Mutating a nanobody against a Streptomyces STAS domain

The starting design is a nanobody that sits against a largely helical surface of its target, a STAS domain-containing protein from Streptomyces. Every structure and binding outcome described here is a computational prediction, and none has been measured.

Target sequence: MTSPAFQDSGPGSLPVITPRGEFDYQTVPLLQTQIDAAVATHKGLILDASDITFTDSMFLTMLLATHQRSVLRIVNPSPRLARLLSLYGVDQVLHTYPTLHAAHAACRPASDPGL

Starting nanobody: QWQLVESGGGLVQAGGSLRLSCTASGFTLSDYVNAWYRQTAGNEREWVAFIFINGITVYAKSVKGRFTISRDNAKNTVYLQMNSLKPEDTAVYYCATPDDSFSDDDIFHYWGQGTPVTVSS

Computed backbone of the complex, before any changes:
Amino acid sequence: MTSPAFQDSGPGSLPVITPRGEFDYQTVPLLQTQIDAAVATHKGLILDASDITFTDSMFLTMLLATHQRSVLRIVNPSPRLARLLSLYGVDQVLHTYPTLHAAHAACRPASDPGL
Amino acid sequence: QWQLVESGGGLVQAGGSLRLSCTASGFTLSDYVNAWYRQTAGNEREWVAFIFINGITVYAKSVKGRFTISRDNAKNTVYLQMNSLKPEDTAVYYCATPDDSFSDDDIFHYWGQGTPVTVSS
Repeated sequence: MTSPAFQDSGPGSLPVITPRGEFDYQTVPLLQTQIDAAVATHKGLILDASDITFTDSMFLTMLLATHQRSVLRIVNPSPRLARLLSLYGVDQVLHTYPTLHAAHAACRPASDPGL
Repeated sequence: QWQLVESGGGLVQAGGSLRLSCTASGFTLSDYVNAWYRQTAGNEREWVAFIFINGITVYAKSVKGRFTISRDNAKNTVYLQMNSLKPEDTAVYYCATPDDSFSDDDIFHYWGQGTPVTVSS
């Protein structure tokens, strides 16, 4: 099995995960497996939230857990998801971006790639 | 029916510690996200710590490393251990259980009455 290595100074090596549909107690575990795999082999991931139609506190719990142990960048949350993050106060903790390009640009280390 | 009761607040010198408790009745705390919020005089209420359903915790930057949220499921109680207290931690502390079944503008919260904490120099 070939693990892509994250270049410590290179452009974004964060894998992109694009979940679709509703995320609740039945579906969050499947996404958790993908996230765990990404975090095990990379410094983190980009989560493209464009096609997420429903979330609850289990989804938020998973996002926060991922944030605590890795780099997490969230792309294009719906206005409803963005509002929910704000209401829980976690928008000050989680990093969101309007586009995949913006999220990849934030990965690019301009001056301090390691620390 | 649903009730949250905070305790453990009081006066303490800077550098000291307090442990806040919040006991729920009428529902199981671990089925929900649980939170501590605080409100300082003249300011908006701010979150301090969350403990999420699977036990994952998140802290505001101003308290990270000094405060610890925890839960005892057998006692249906959430705690906030506050160490290395500073005068700016002076606030009324509230236990909250947000209901994420949805509102466009607000998360519906069950709140306790609050427990005041004063940290003197």

Residues are numbered sequentially along each chain, without an antibody numbering scheme. The binder gathers V33 from CDR1, F50 from CDR2, and P98, D100 and I107 from CDR3 around target Y88. D100 also hydrogen-bonds to target S57, and I107 touches target L87. Other CDR2 residues follow a target helix: F52 lies against its T61 and L64, N54 against T61, I56 against L64, A65 and Q68, and V58 against L64. Framework residue W47 rests on target G89. Each mutant is made from the best design so far, called the parent, and compared with it.

The predicted grip of the V33->M mutant on the target loosens. In the parent, this short, branched CDR1 side chain lies against target Y88. Methionine is also nonpolar, but it is longer and more flexible, and it may fit the space poorly. The mutant cannot be placed reliably on the target, so its contacts are unknown.

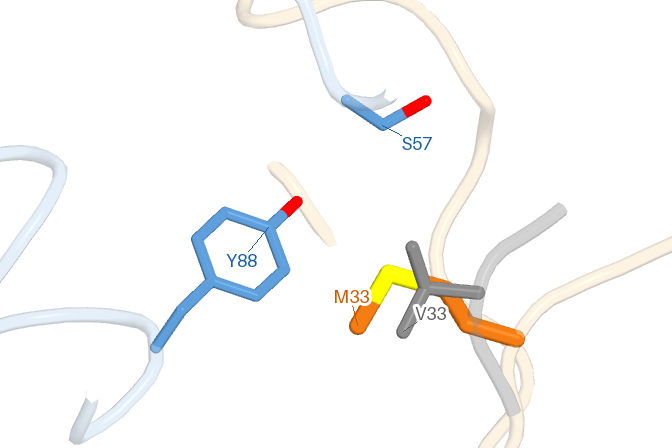
Binder V33->M beside target S57 and Y88, with the old side chain in gray, the new one in orange and target residues in blue. In every panel, a dashed line is a polar contact in that particular model; the discussion ignores those that don't recur across predictions.

What F50->R does, basically, is reduce predicted binding sharply. The parent's phenylalanine meets target Y88, one aromatic residue against another, whereas the mutant has no trustworthy bound arrangement. Replacing that ring with a charged group that is costly to bury is a likely cause.

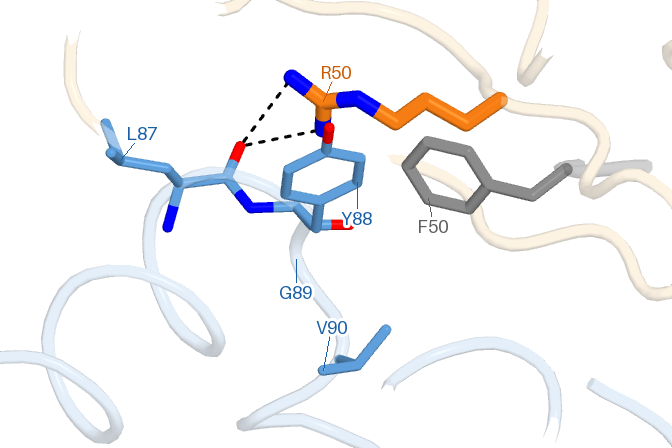
Binder F50->R near target L87, Y88, G89 and V90.

Mutant I107->R, modelled against the target, shows essentially no change in affinity. The isoleucine touches target L87 and Y88, while the arginine finds no lasting partner. Elsewhere in CDR3, binder F102 comes to lie against target S57 and Y88, which may offset the loss. The parent keeps I107.

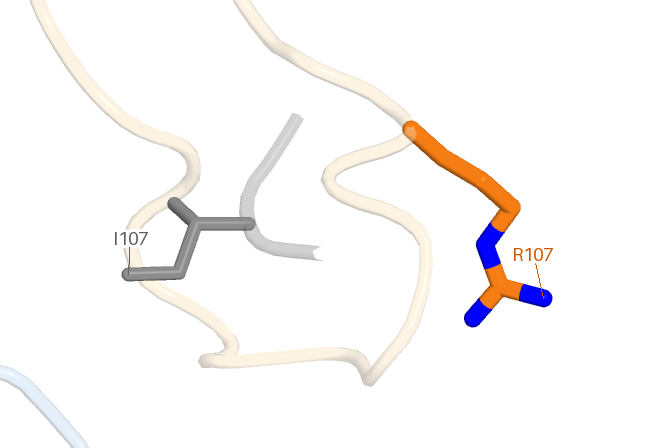
Binder I107->R, with the old binder laid onto the new pose and no target residue near enough to draw.

With V58->A introduced, the binder's computed affinity falls steeply. Valine reaches target L64, and alanine, two methyl groups smaller, probably cannot cover that leucine as well. This remains an inference, because the mutant's position on the target is uncertain.

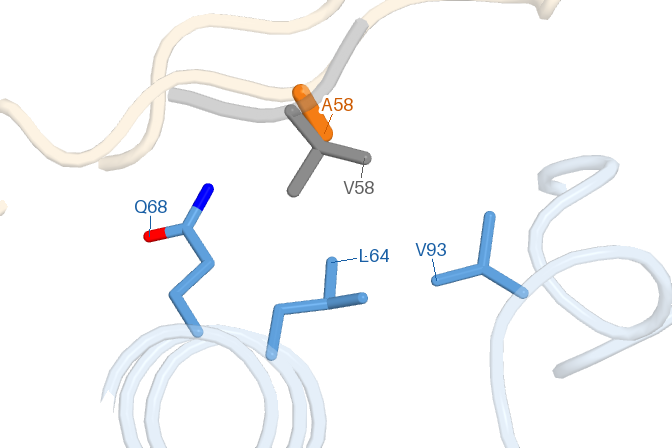
Binder V58->A near target L64, Q68 and V93.

After V58->E, the binder is predicted to hold the target far more loosely than the parent does. Again no dependable complex emerges. Glutamate has the length that alanine lacks, but target L64 offers nothing to balance its charge, so reach alone seems insufficient here.

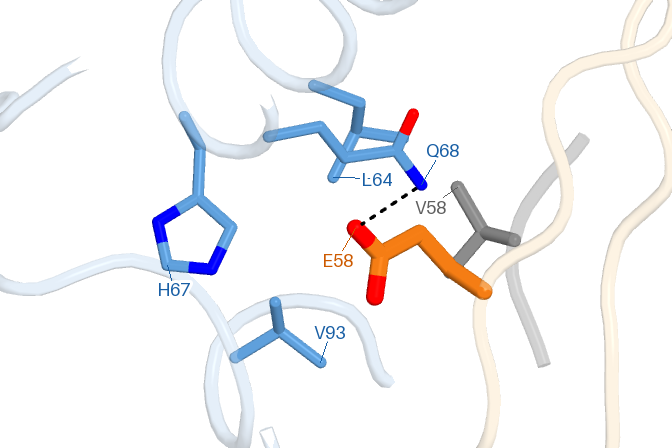
Binder V58->E near target L64, H67, Q68 and V93.

The modelled grip of the I56->V mutant loosens. Isoleucine spans target L64, A65 and Q68, while valine retains only L64. The binder also shifts, bringing its F102 against target D24 and F54. Those new contacts apparently do not make up for the reduced coverage of the helix.

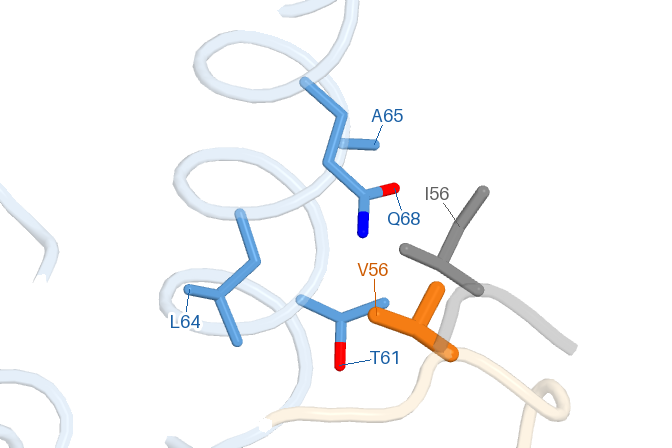
Binder I56->V beside target T61, L64, A65 and Q68.

What V33->Y does is cut predicted binding by a wide margin. Another aromatic ring beside target Y88 might seem attractive, but the valine's contact gives way to a complex too uncertain to interpret. Together with the methionine result, this suggests limited room at binder position 33.

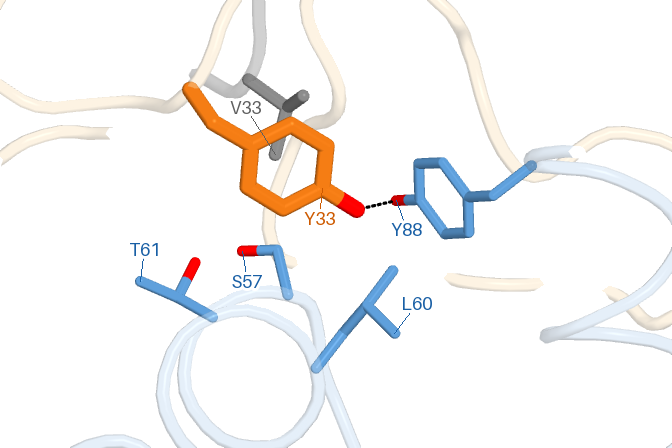
Binder V33->Y near target S57, L60, T61 and Y88.

Mutant V33->I comes out with about the same predicted affinity as the parent. Isoleucine keeps the contact with target Y88 and also reaches target S57. Like valine, it branches next to the backbone, and that compact shape may be why it is tolerated where methionine and tyrosine are not. With no clear gain, V33 stays.

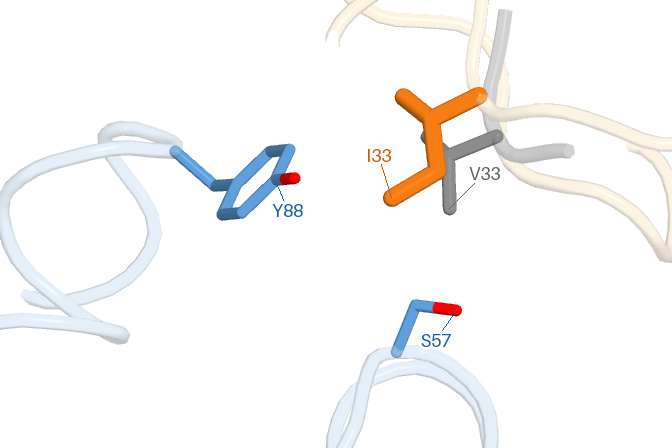
Binder V33->I beside target S57 and Y88.

With F50->L introduced, the expected affinity falls. Leucine preserves the nonpolar character of the ring that meets target Y88, and it costs less than arginine does, but the mutant still has no convincing placement. The size and flat face of phenylalanine probably matter too.

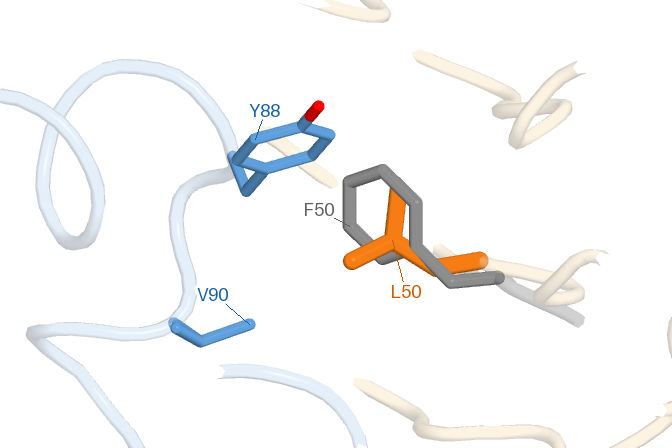
Binder F50->L near target Y88 and V90.

After N54->D, the binder is expected to hold on much more loosely than the parent does. Asparagine lies against target T61, and aspartate brings a negative charge in nearly the same shape. The charge may be unwelcome in this parent, but there are no reliable contacts in the mutant to explain so large a drop.

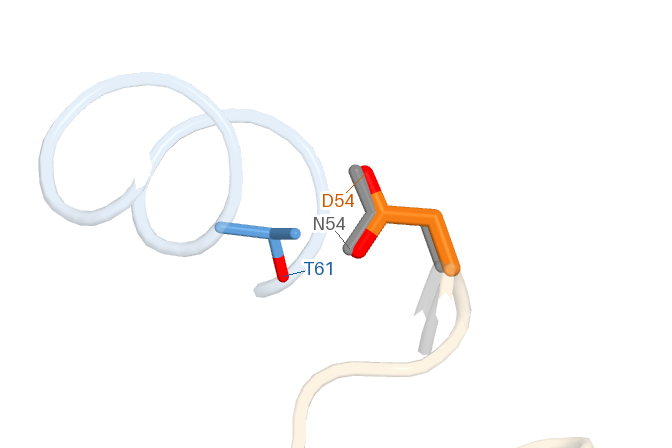
Binder N54->D beside target T61, with the mutant laid onto the earlier design's pose.

The predicted grip of the D100->S mutant neither tightens nor loosens. Aspartate hydrogen-bonds to target S57, including its backbone, and leans on target Y88, while serine only grazes target D56 and S57. Polar groups give up bonds to water on entering an interface, so the aspartate's hydrogen bonds may bring little net benefit. The starting design is still the parent.

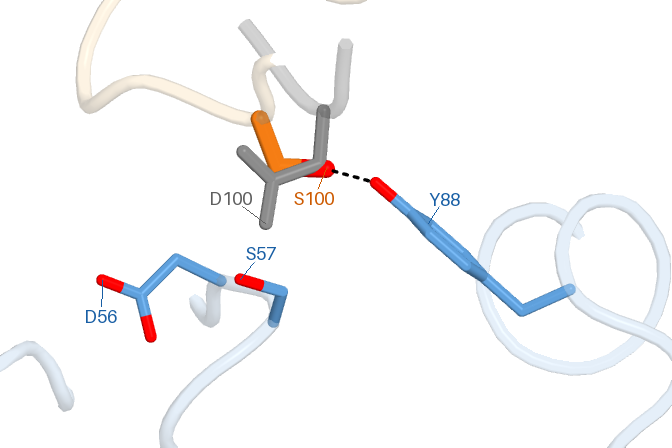
Binder D100->S near target D56, S57 and Y88.

What P98->L does, basically, is boost predicted binding. Both residues touch target Y88, and the only new feature is that binder D100 now sits near the like charge of target D56, so the contacts do not explain the gain. Leucine may cover the tyrosine better, or losing proline may let CDR3 settle differently. This mutant becomes the parent.

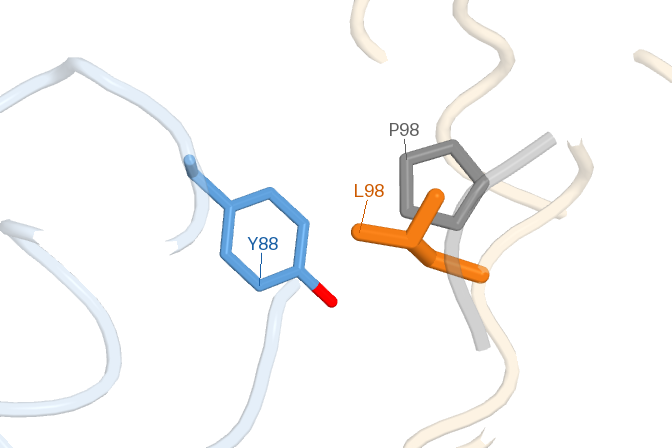
Binder P98->L beside target Y88.

Mutant N54->D, now made in the parent carrying L98, shows no real change in computed affinity. Aspartate lies against target T61 just as asparagine does, and it is not carried forward. The same mutation is very damaging in the starting design, a reminder that an outcome can depend on a residue in another loop.

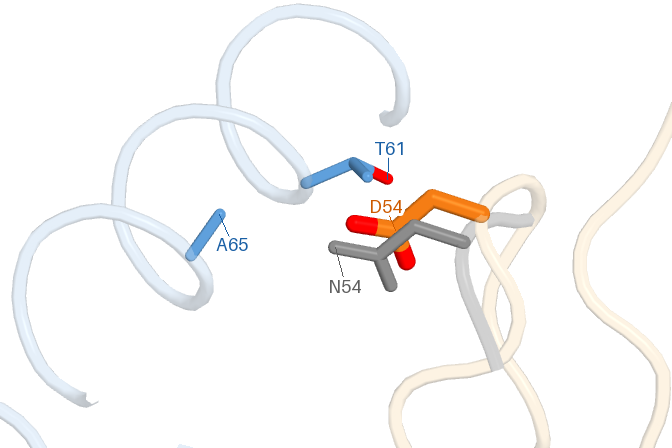
Binder N54->D near target T61 and A65.

With N54->G introduced, the predicted affinity rises. Glycine gives up the contact with target T61 and makes no consistent one of its own, but neighbouring binder I53 now reaches target M58. Glycine permits backbone angles that are harder for asparagine or aspartate, which may let CDR2 sit more comfortably. The parent now carries G54 and L98.

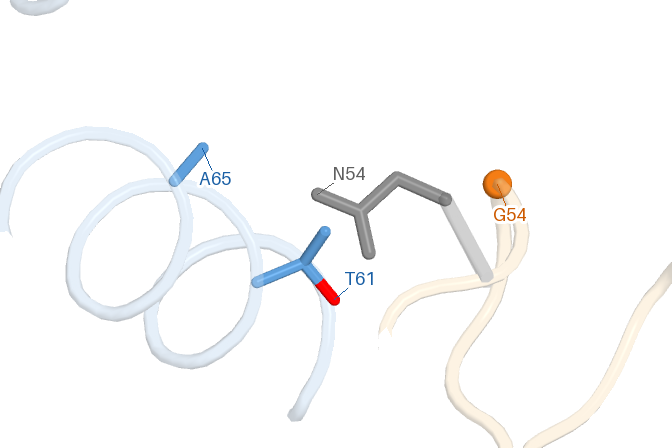
Binder N54->G near target T61 and A65.

After I56->V in this parent, the modelled binder holds the target more loosely. Isoleucine covers target L64 and A65, and valine again keeps only L64. Meanwhile, binder D105 trades a backbone hydrogen bond with target R83 for a salt bridge to the same residue. A loss in both parents suggests that isoleucine's extra methyl group does useful work on the helix.

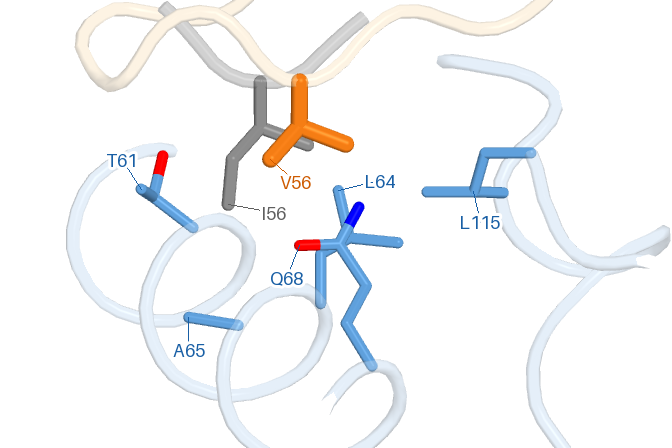
Binder I56->V near target T61, L64, A65, Q68 and L115.

The computed grip of the F52->M mutant loosens. In this parent, phenylalanine nestles among target L60, L64, Y88 and V90, and methionine keeps all but V90. Binder V58, L98 and D100 pick up contacts with target V90, L87 and L84, respectively, while binder D105 loses its backbone hydrogen bond to target R83. A rigid ring probably fills this nonpolar hollow better than a flexible chain, whatever is gained around it.

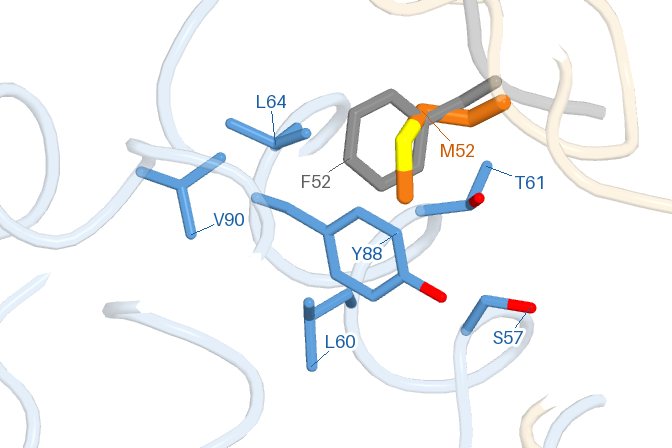
Binder F52->M among target S57, L60, T61, L64, Y88 and V90.

What I56->W does is reduce expected binding. Tryptophan keeps target L64 and touches Q68 in place of A65, but binder V58 loses its own contact with that leucine. The large ring may keep its neighbour off the helix. With valine apparently too short and tryptophan too bulky, isoleucine stays.

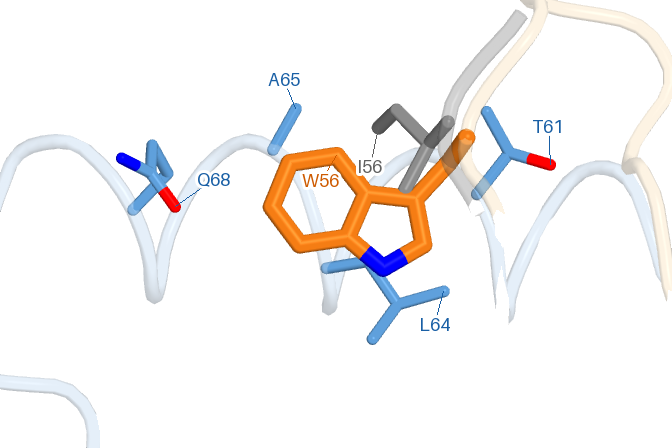
Binder I56->W beside target T61, L64, A65 and Q68.

Mutant I53->Y, modelled against the target, gains affinity. Isoleucine touches only target M58, whereas tyrosine lies across target S57, M58 and T61 and hydrogen-bonds to S57. A broad ring with a polar tip plausibly suits this patch, where a methionine sits among hydroxyl-bearing residues. Y53 joins G54 and L98 in the parent.

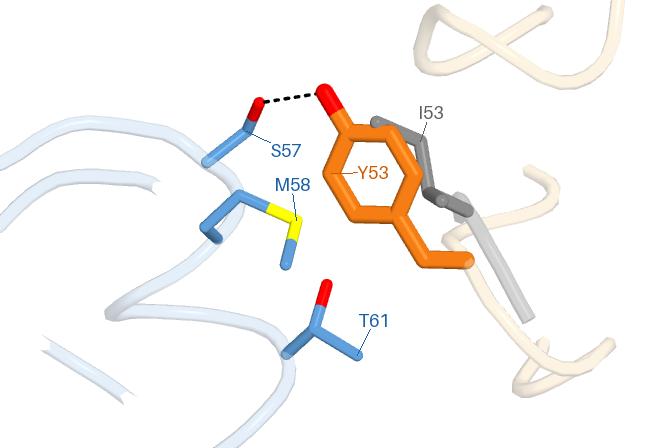
Binder I53->Y beside target S57, M58 and T61.

With V58->W introduced, the predicted affinity falls a long way. Tryptophan retains the contact with target L64, adds target V90 and V93, and hydrogen-bonds to the backbone of target G89. Binder F52, however, loses touch with target V90. The contacts alone do not account for so large a loss, though the bulky ring may disturb the fit around F52. The parent keeps V58.

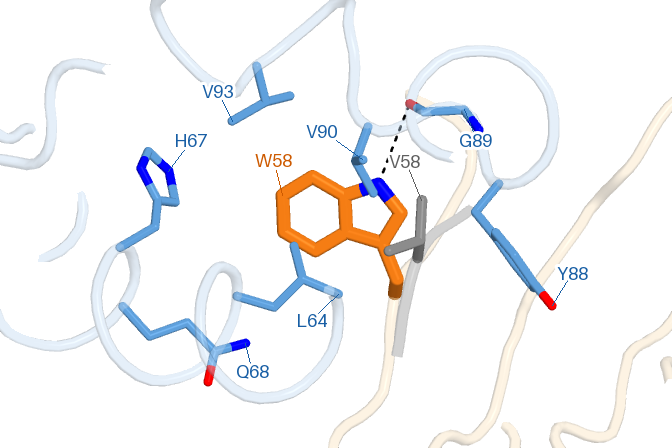
Binder V58->W among target L64, Y88, G89, V90 and V93.

The best design overall combines I53->Y, N54->G and P98->L. It is predicted to bind far better than the starting design, although its interface is modelled with only moderate confidence.

Final nanobody: QWQLVESGGGLVQAGGSLRLSCTASGFTLSDYVNAWYRQTAGNEREWVAFIFYGGITVYAKSVKGRFTISRDNAKNTVYLQMNSLKPEDTAVYYCATLDDSFSDDDIFHYWGQGTPVTVSS

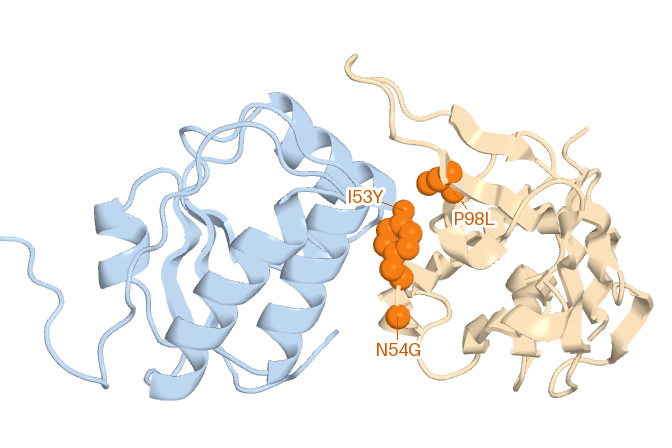
The whole final complex, with the target in pale blue, the binder in pale orange and the side chains that differ from the start as orange spheres.

The predictions favor a binder that covers target Y88 and L64 with closely fitted nonpolar side chains. Around target Y88, that means compact, branched valine or isoleucine at binder position 33, phenylalanine at 50, and leucine over proline at 98. Along the helix bearing target L64, it means isoleucine at binder position 56 and valine at 58, with phenylalanine at 52 bridging the two patches. Beside this core, the predictions favor glycine at binder position 54 and tyrosine at 53, which meets the more polar surface around target S57. Binder positions 100 and 107 seem more forgiving, at least of serine and arginine, respectively, in the starting design.

The changes to avoid, on these predictions, are long or bulky side chains at binder position 33, loss of the ring at 50 or 52, a smaller or much larger residue at 56 or 58, and charge at 50 or 58. Aspartate at 54 is a risk that depends on the rest of the binder. Added contacts alone are a poor guide, since this target appears to reward side chains that fit their own space and leave their neighbours well seated.